Minibinder variants against a bacterial polyketide cyclase / dehydrase and lipid transport protein

Target sequence: MRSRHVSVWIEAPPDAVYVFASDPGEWPRWAAGLAQGGLRLTAEGWIADSPMGIVRVSFTPANTHGVLDHVVELPSGERVYNPLRVVPAGENESRCEVVFTVRQRAGMTDEQFDADVAAVEADLERLRALLER

Starting binder, 80 residues: MTLKEKAKEKGLNLVKIYITYRKGKYKVIIFLKKPDEDNLVINSYKFYSLEDAFKFINEEFGIEAEEFESPENLILKFEV

Predicted complex (target, then binder):
Amino acid sequence: MRSRHVSVWIEAPPDAVYVFASDPGEWPRWAAGLAQGGLRLTAEGWIADSPMGIVRVSFTPANTHGVLDHVVELPSGERVYNPLRVVPAGENESRCEVVFTVRQRAGMTDEQFDADVAAVEADLERLRALLER
Amino acid sequence: MTLKEKAKEKGLNLVKIYITYRKGKYKVIIFLKKPDEDNLVINSYKFYSLEDAFKFINEEFGIEAEEFESPENLILKFEV
Repeated sequence: MRSRHVSVWIEAPPDAVYVFASDPGEWPRWAAGLAQGGLRLTAEGWIADSPMGIVRVSFTPANTHGVLDHVVELPSGERVYNPLRVVPAGENESRCEVVFTVRQRAGMTDEQFDADVAAVEADLERLRALLER
Repeated sequence: MTLKEKAKEKGLNLVKIYITYRKGKYKVIIFLKKPDEDNLVINSYKFYSLEDAFKFINEEFGIEAEEFESPENLILKFEV
């Protein structure tokens, strides 16, 4: 099993980046898969449509450590853990790095894994473009 | 002139206001955008107390403290 740490530098304060990215209601502005799936809050929590059926997304509660980890529960009951972090640039409060860990799950081909990496790269670039300028 | 009025003059709509707490200070973080653009304009202001942060938001935007959500007691947010 492989993982790839995908990152982007954002020329914006880490607290502004974190607070925006910590809001699941704003994720459709930058996370294309969840935007297409119609990410929405229901009585059962956050859900989105997918080719495999309805998925449930559990977000880490807001915190002071830059943690945006989230769990996608597939209709099969399989739970996919997605590490996502806003990492400060030391004492420099004018920029930060956002890091997403993409993991190759059991049964995933190298081609599917590379496609997931590319999709996350595009998502992080959209997040950067939203927040810089 | 208020920040709301200044934003209107520039064609900027309010998207969200967040209040966060860090290093002993409250920070009001304001996200604005033009209707025809995706990118956001971000402004922030620091306060020593939550009371002062809410007072500022009321004076500048006419938004009351009761309109804010508190999802984790760490970050308060106002939905537009």

The site is mostly helical. Target Ala16, Val19, Phe20 and Leu131 form a nonpolar patch, bordered by acidic Asp15, Asp23 and Glu26 and by loops carrying Ala62 to Thr64 and Glu93. The binder covers it with its strands and neighboring loops.

All structures and outcomes here come from computational prediction, not from an assay. Each design is compared with the baseline, the best sequence up to that point, beginning with the starting binder.

1. Histidine in place of Lys27, leucine in place of Ile42 and serine in place of Leu74 are predicted to destabilize the complex greatly. On the binder's second strand, position 27 gives up its salt bridge to target Asp15. Position 42 shifts from target Leu131 to Ala16, and the small serine loses leucine's packing against target Asn63 and Thr64. Any of these changes could contribute.

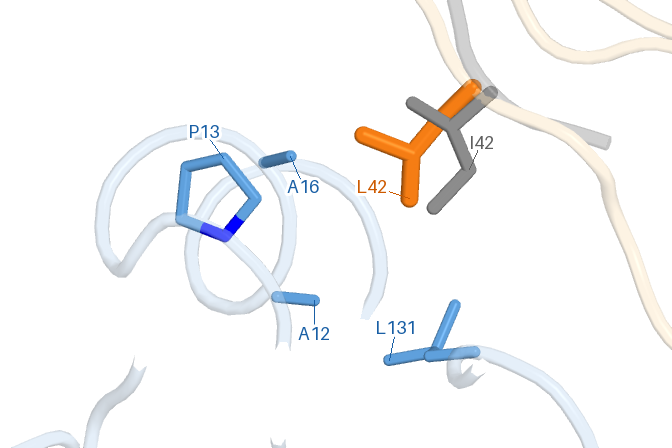
Leucine (orange) in place of binder Ile42 (gray), with target Ala12, Pro13, Ala16 and Leu131 in blue. The close-ups each come from a single predicted structure, whose polar contacts are dashed; the text counts only contacts that most of the models share.

2. With arginine in place of Phe31, predicted affinity is much lower. The phenylalanine extends from the second strand onto target Ala16, Val19 and Phe20. The variant cannot be placed reliably on the target, but burying a charge in this nonpolar patch is probably costly.

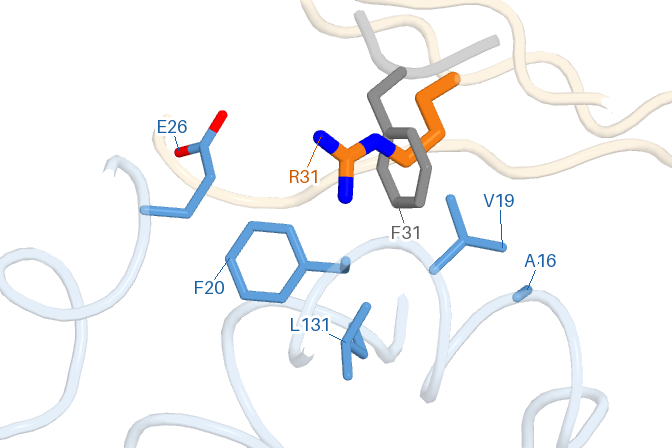
Arginine in place of binder Phe31, near target Ala16, Val19 and Phe20.

3. Methionine in place of Asp38 leaves predicted affinity about the same. The aspartate, in a binder loop, only grazes target Leu130, whereas methionine lies against target Arg126 and Ala129. Binder Leu40 gains packing with target Leu130 while binder Leu74 loses target Thor64. The added contacts bring no evident net benefit, and the mutation is not kept.

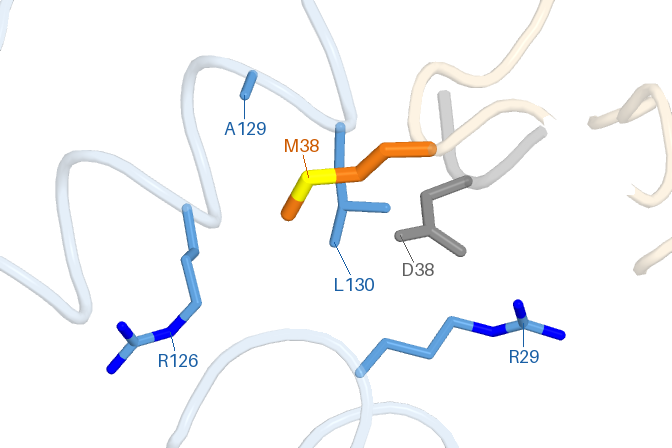
Methionine in place of binder Asp38, near target Arg126, Ala129 and Leu130.

4. Lysine in place of Glu72 is expected to have little effect on affinity. Neither side chain at this loop position keeps a lasting contact with the target, which probably explains why the charge reversal is tolerated. The starting binder remains the baseline.

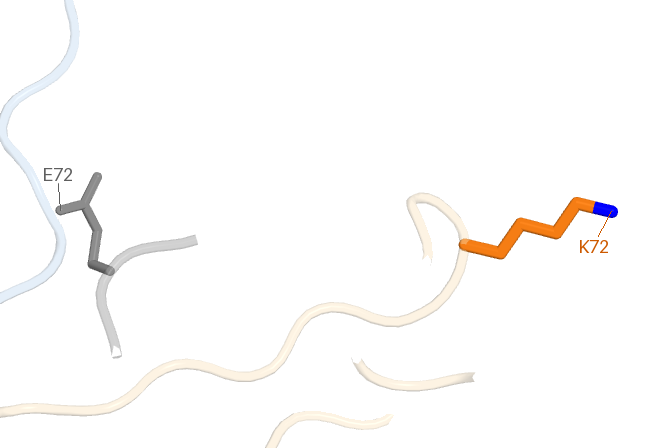
Lysine in place of binder Glu72, with the old binder overlaid on the new pose and no target residue near enough to draw.

5. Phenylalanine in place of Leu40 is predicted to stabilize the complex. This loop residue retains its contact with target Phe20 and its backbone hydrogen bond to target Leu130, and now also packs against target Arg29 and Leu130. The larger side chain seems to span a surface that leucine only partly covers. This design becomes the baseline.

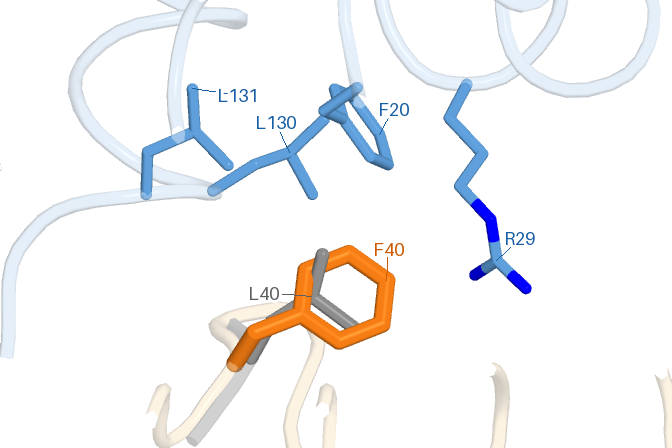
Phenylalanine in place of binder Leu40, among target Phe20, Arg29, Leu130 and Leu131.

6. With glutamate in place of Lys46, predicted affinity is essentially unchanged. The lysine, on the third strand, only brushes target Glu93, and the glutamate has no persistent target partner. There is apparently little attraction to lose here, and the baseline keeps Lys46.

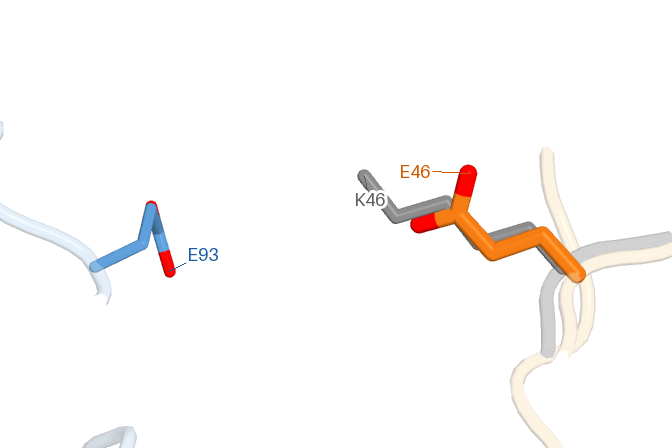
Glutamate in place of binder Lys46, with target Glu93.

7. Proline in place of Arg22, alanine in place of Phe40 and threonine in place of Lys77 are expected to reduce affinity sharply. In the baseline, Arg22 and Lys77 form salt bridges with target Asp15 and Asp23 respectively, and Phe40 rests on target Phe20, Arg29 and Leu130. No dependable binding arrangement emerges for the variant. Lost charge pairs, lost packing and a proline disrupting the first strand are all plausible causes.

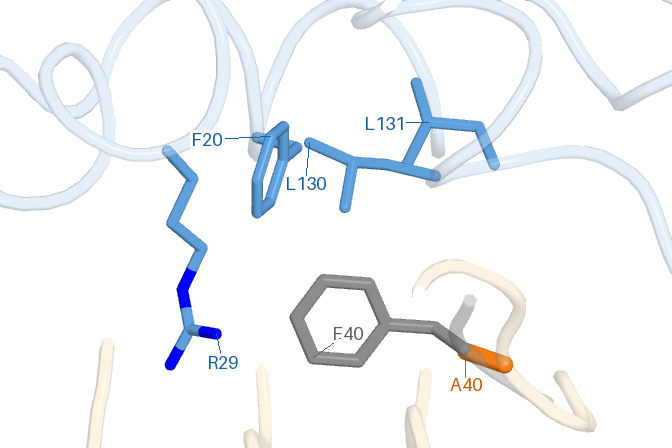
Alanine in place of binder Phe40, overlaid on the earlier pose beside target Phe20, Arg29 and Leu130.

8. Aspartate in place of Lys16, methionine in place of Ile42 and histidine in place of Ile75 give a much lower predicted affinity. Lys16 pairs with target Asp23 and Glu26, so aspartate puts a negative charge beside these acids. His75 loses the isoleucine's packing against target Tyr18, Val19 and Ala62, while Met42 keeps target Leu131 but not Ala16. Repulsion and poorer nonpolar contact may both matter, though their shares cannot be separated.

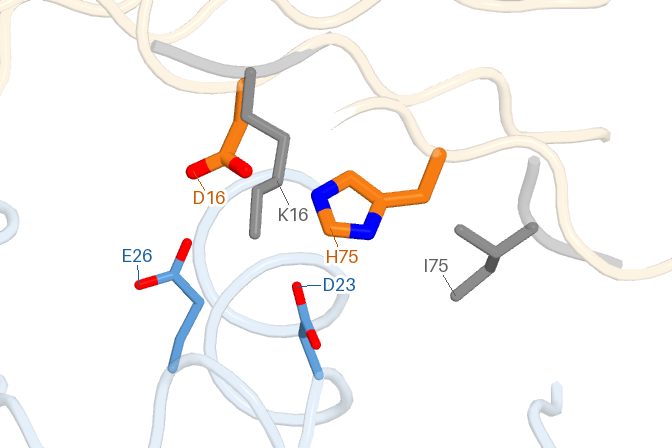
Histidine in place of binder Ile75 and aspartate in place of Lys16, with target Asp23 and Glu26 and the old binder overlaid on the new pose.

9. Arginine in place of Lys16, lysine in place of Tyr18 and glutamate in place of Val41 are predicted to destabilize the complex severely. Binder Tyr18 normally lies against target Val19 and hydrogen bonds to Asp23, whereas binder Val41 hardly reaches target Arg133. Since arginine preserves the charge at position 16, losing the tyrosine is a reasonable suspect. However, the variant's placement is uncertain and no mutation is isolated.

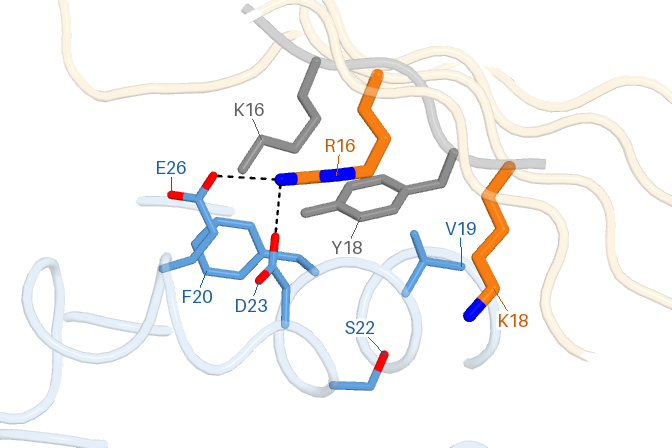
Arginine in place of binder Lys16 and lysine in place of Tyr18, near target Val19, Asp23 and Glu26.

10. With asparagine in place of Tyr18, tyrosine in place of Ile29 and methionine in place of Phe31, predicted affinity is far lower. Together, the original strand residues cover target Asp15, Ala16, Val19, Phe20 and Asp23. Reshaping them all at once probably spoils the fit to this stretch, although the modelled complex is too uncertain to show how.

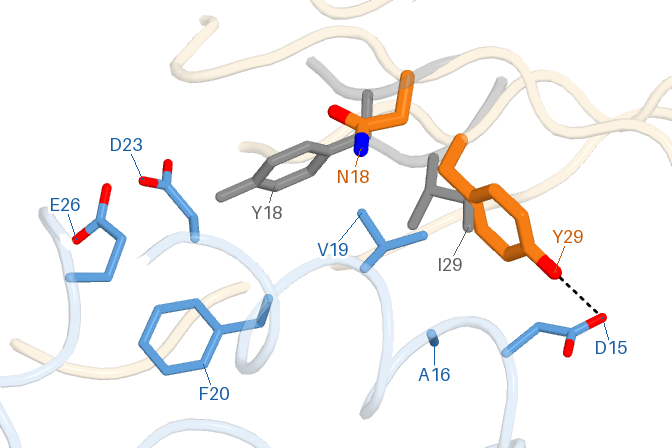
Tyrosine in place of binder Ile29 and asparagine in place of Tyr18, near target Asp15, Ala16, Val19 and Asp23.

11. Glycine in place of Tyr18, on its own, is expected to reduce affinity greatly. The hydrogen bond to target Asp23 disappears, and little contact with target Val19 remains. Binder Lys77 also loses its salt bridge to that aspartate. This suggests that the tyrosine anchors the boundary between nonpolar and acidic surface, though glycine may also loosen the first strand.

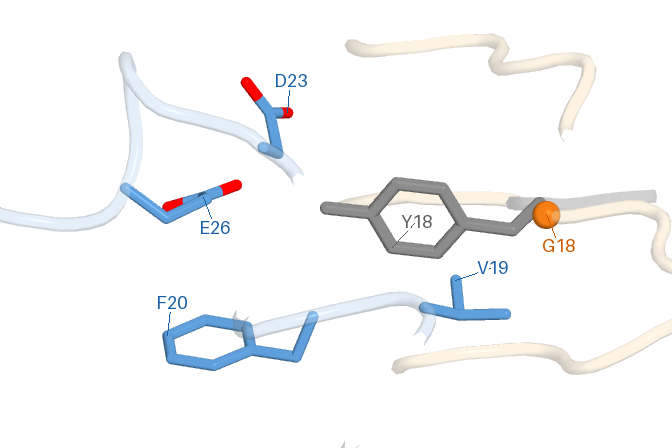
Glycine in place of binder Tyr18, with target Val19, Phe20, Asp23 and Glu26.

12. Tyrosine in place of Phe31 lowers predicted affinity. The ring still meets target Phe20 and its hydroxyl hydrogen bonds to the backbone of target Ala16, but packing against Val19 is lost. The new bond may not repay the cost of removing a hydroxyl from water. Taken with the larger penalty for arginine, this points to a preference for a nonpolar side chain.

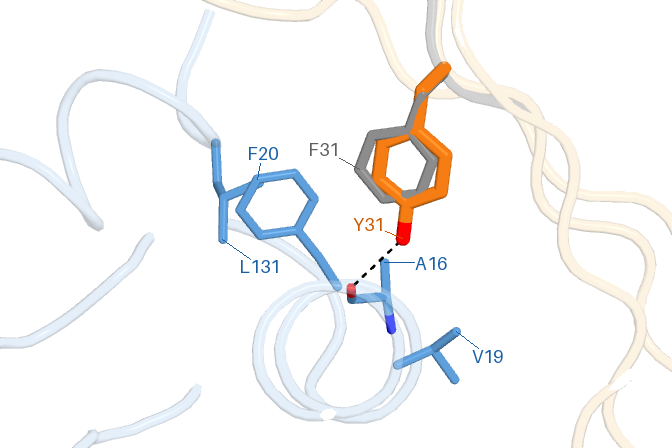
Tyrosine in place of binder Phe31, among target Ala16, Val19, Phe20 and Leu131.

13. Tyrosine in place of Val15, leucine in place of Ser44 and serine in place of Glu72 are expected to enhance affinity. On the first strand, valine scarcely reaches target Arg29, whereas tyrosine packs against target Glu26 and Arg29 and hydrogen bonds to them. On the third strand, Leu44 meets target Pro13, where serine had no steady partner. Ser72 only skims target Ala62. The contacts suggest Tyr15 and Leu44 as contributors, but neither is tested alone. All three mutations join Phe40 in the baseline.

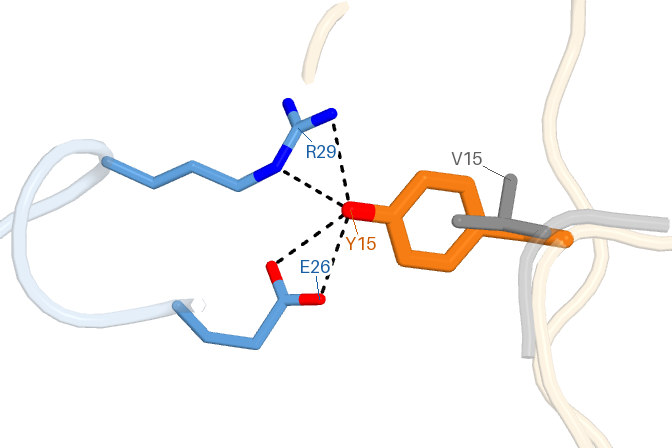
Tyrosine in place of binder Val15, with target Glu26 and Arg29.

14. Valine in place of Asn39 makes no appreciable difference to predicted affinity. This loop position stays against target Arg133 and loses its packing with Leu130, a contact that appears dispensable. The baseline keeps Asn39.

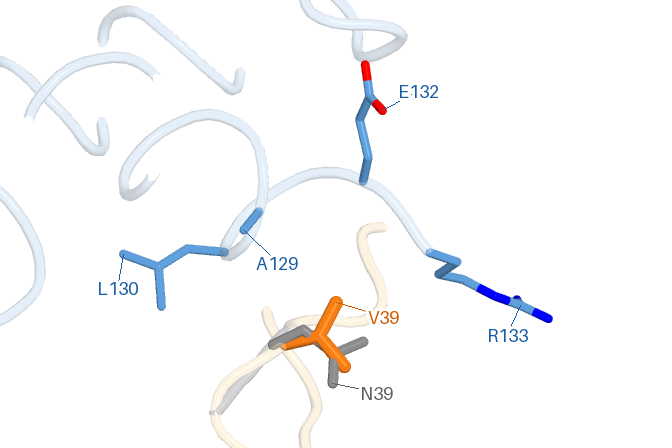
Valine in place of binder Asn39, near target Ala129, Leu130, Glu132 and Arg133.

15. With methionine in place of Phe40, the complex is predicted to be about as stable. Methionine preserves the contact with target Arg29 and the backbone hydrogen bond to Leu130, but no longer packs against Phe20 or Leu130. Meanwhile, binder Phe31 picks up target Ala16 and Val19. Reaching target Arg29, which the original leucine does not do, may matter more than having a ring. Phe40 stays.

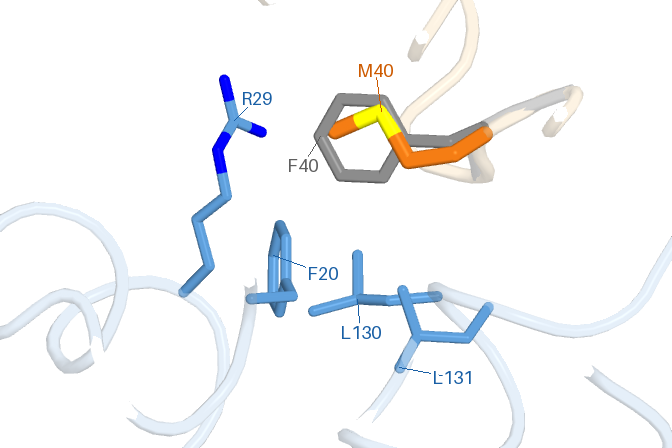
Methionine in place of binder Phe40, with target Phe20, Arg29, Leu130 and Leu131.

16. Arginine in place of Thr20, histidine in place of Arg22 and tyrosine in place of Phe40 leave predicted affinity roughly level. Arg20 keeps threonine's contact with target Val19 and adds a salt bridge to Asp15. Position 22 trades salt bridges with target Asp15 and Glu93 for hydrogen bonds to Asp15 and the Thr64 backbone. Tyr40 still covers target Phe20 and Leu130 and hydrogen bonds to Arg29. Gains and losses may cancel, and none of these mutations is carried forward.

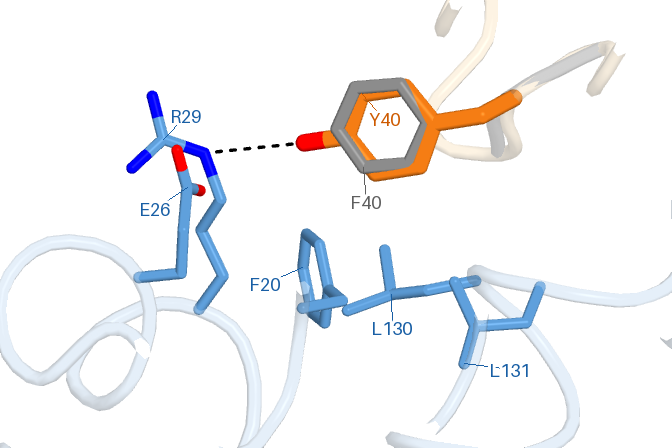
Tyrosine in place of binder Phe40, near target Phe20, Arg29 and Leu130.

The best overall is design 13, which carries Tyr15, Phe40, Leu44 and Ser72 and has a much higher predicted affinity than the starting binder.

Final sequence: MTLKEKAKEKGLNLYKIYITYRKGKYKVIIFLKKPDEDNFVINLYKFYSLEDAFKFINEEFGIEAEEFESPSNLILKFEV

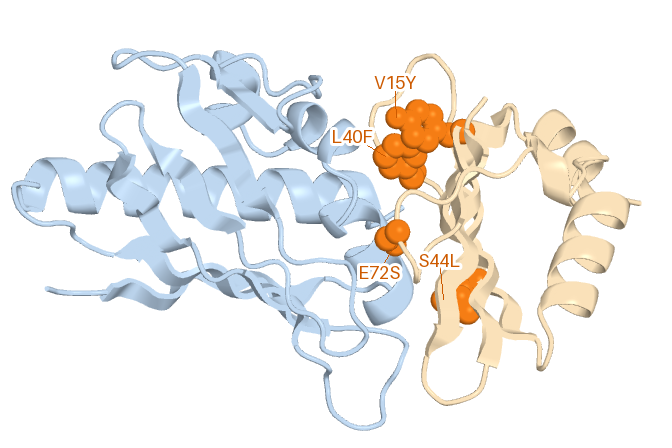
The whole final complex, with the target in pale blue, the binder in pale orange and side chains that differ from the start as orange spheres.

The predictions favor a binder with a nonpolar center and positive charges around it. Binder Tyr18, Ile29, Phe31 and Ile42 cover the patch formed by target Ala16, Val19, Phe20 and Leu131, while binder Leu74 and Ile75 extend the packing to the loop at target Ala62. Single mutations give the clearest support for tyrosine at 18, which also hydrogen bonds to target Asp23, and for a nonpolar ring at 31. Position 40 favors a large side chain that reaches target Arg29, with phenylalanine and methionine about equal.

Evidence at the rim comes from combined mutations and is less specific. It favors tyrosine at binder position 15 beside target Glu26 and Arg29, leucine at 44 against target Pro13, and basic residues at 16, 22, 27 and 77 facing the target's acids. Binder positions 38, 39, 46 and 72 tolerate the substitutions tried. The predictions argue against polar or charged groups at 31 and against removing the ring at 18, and less directly against an acid at 16 or small side chains at 40 and 74.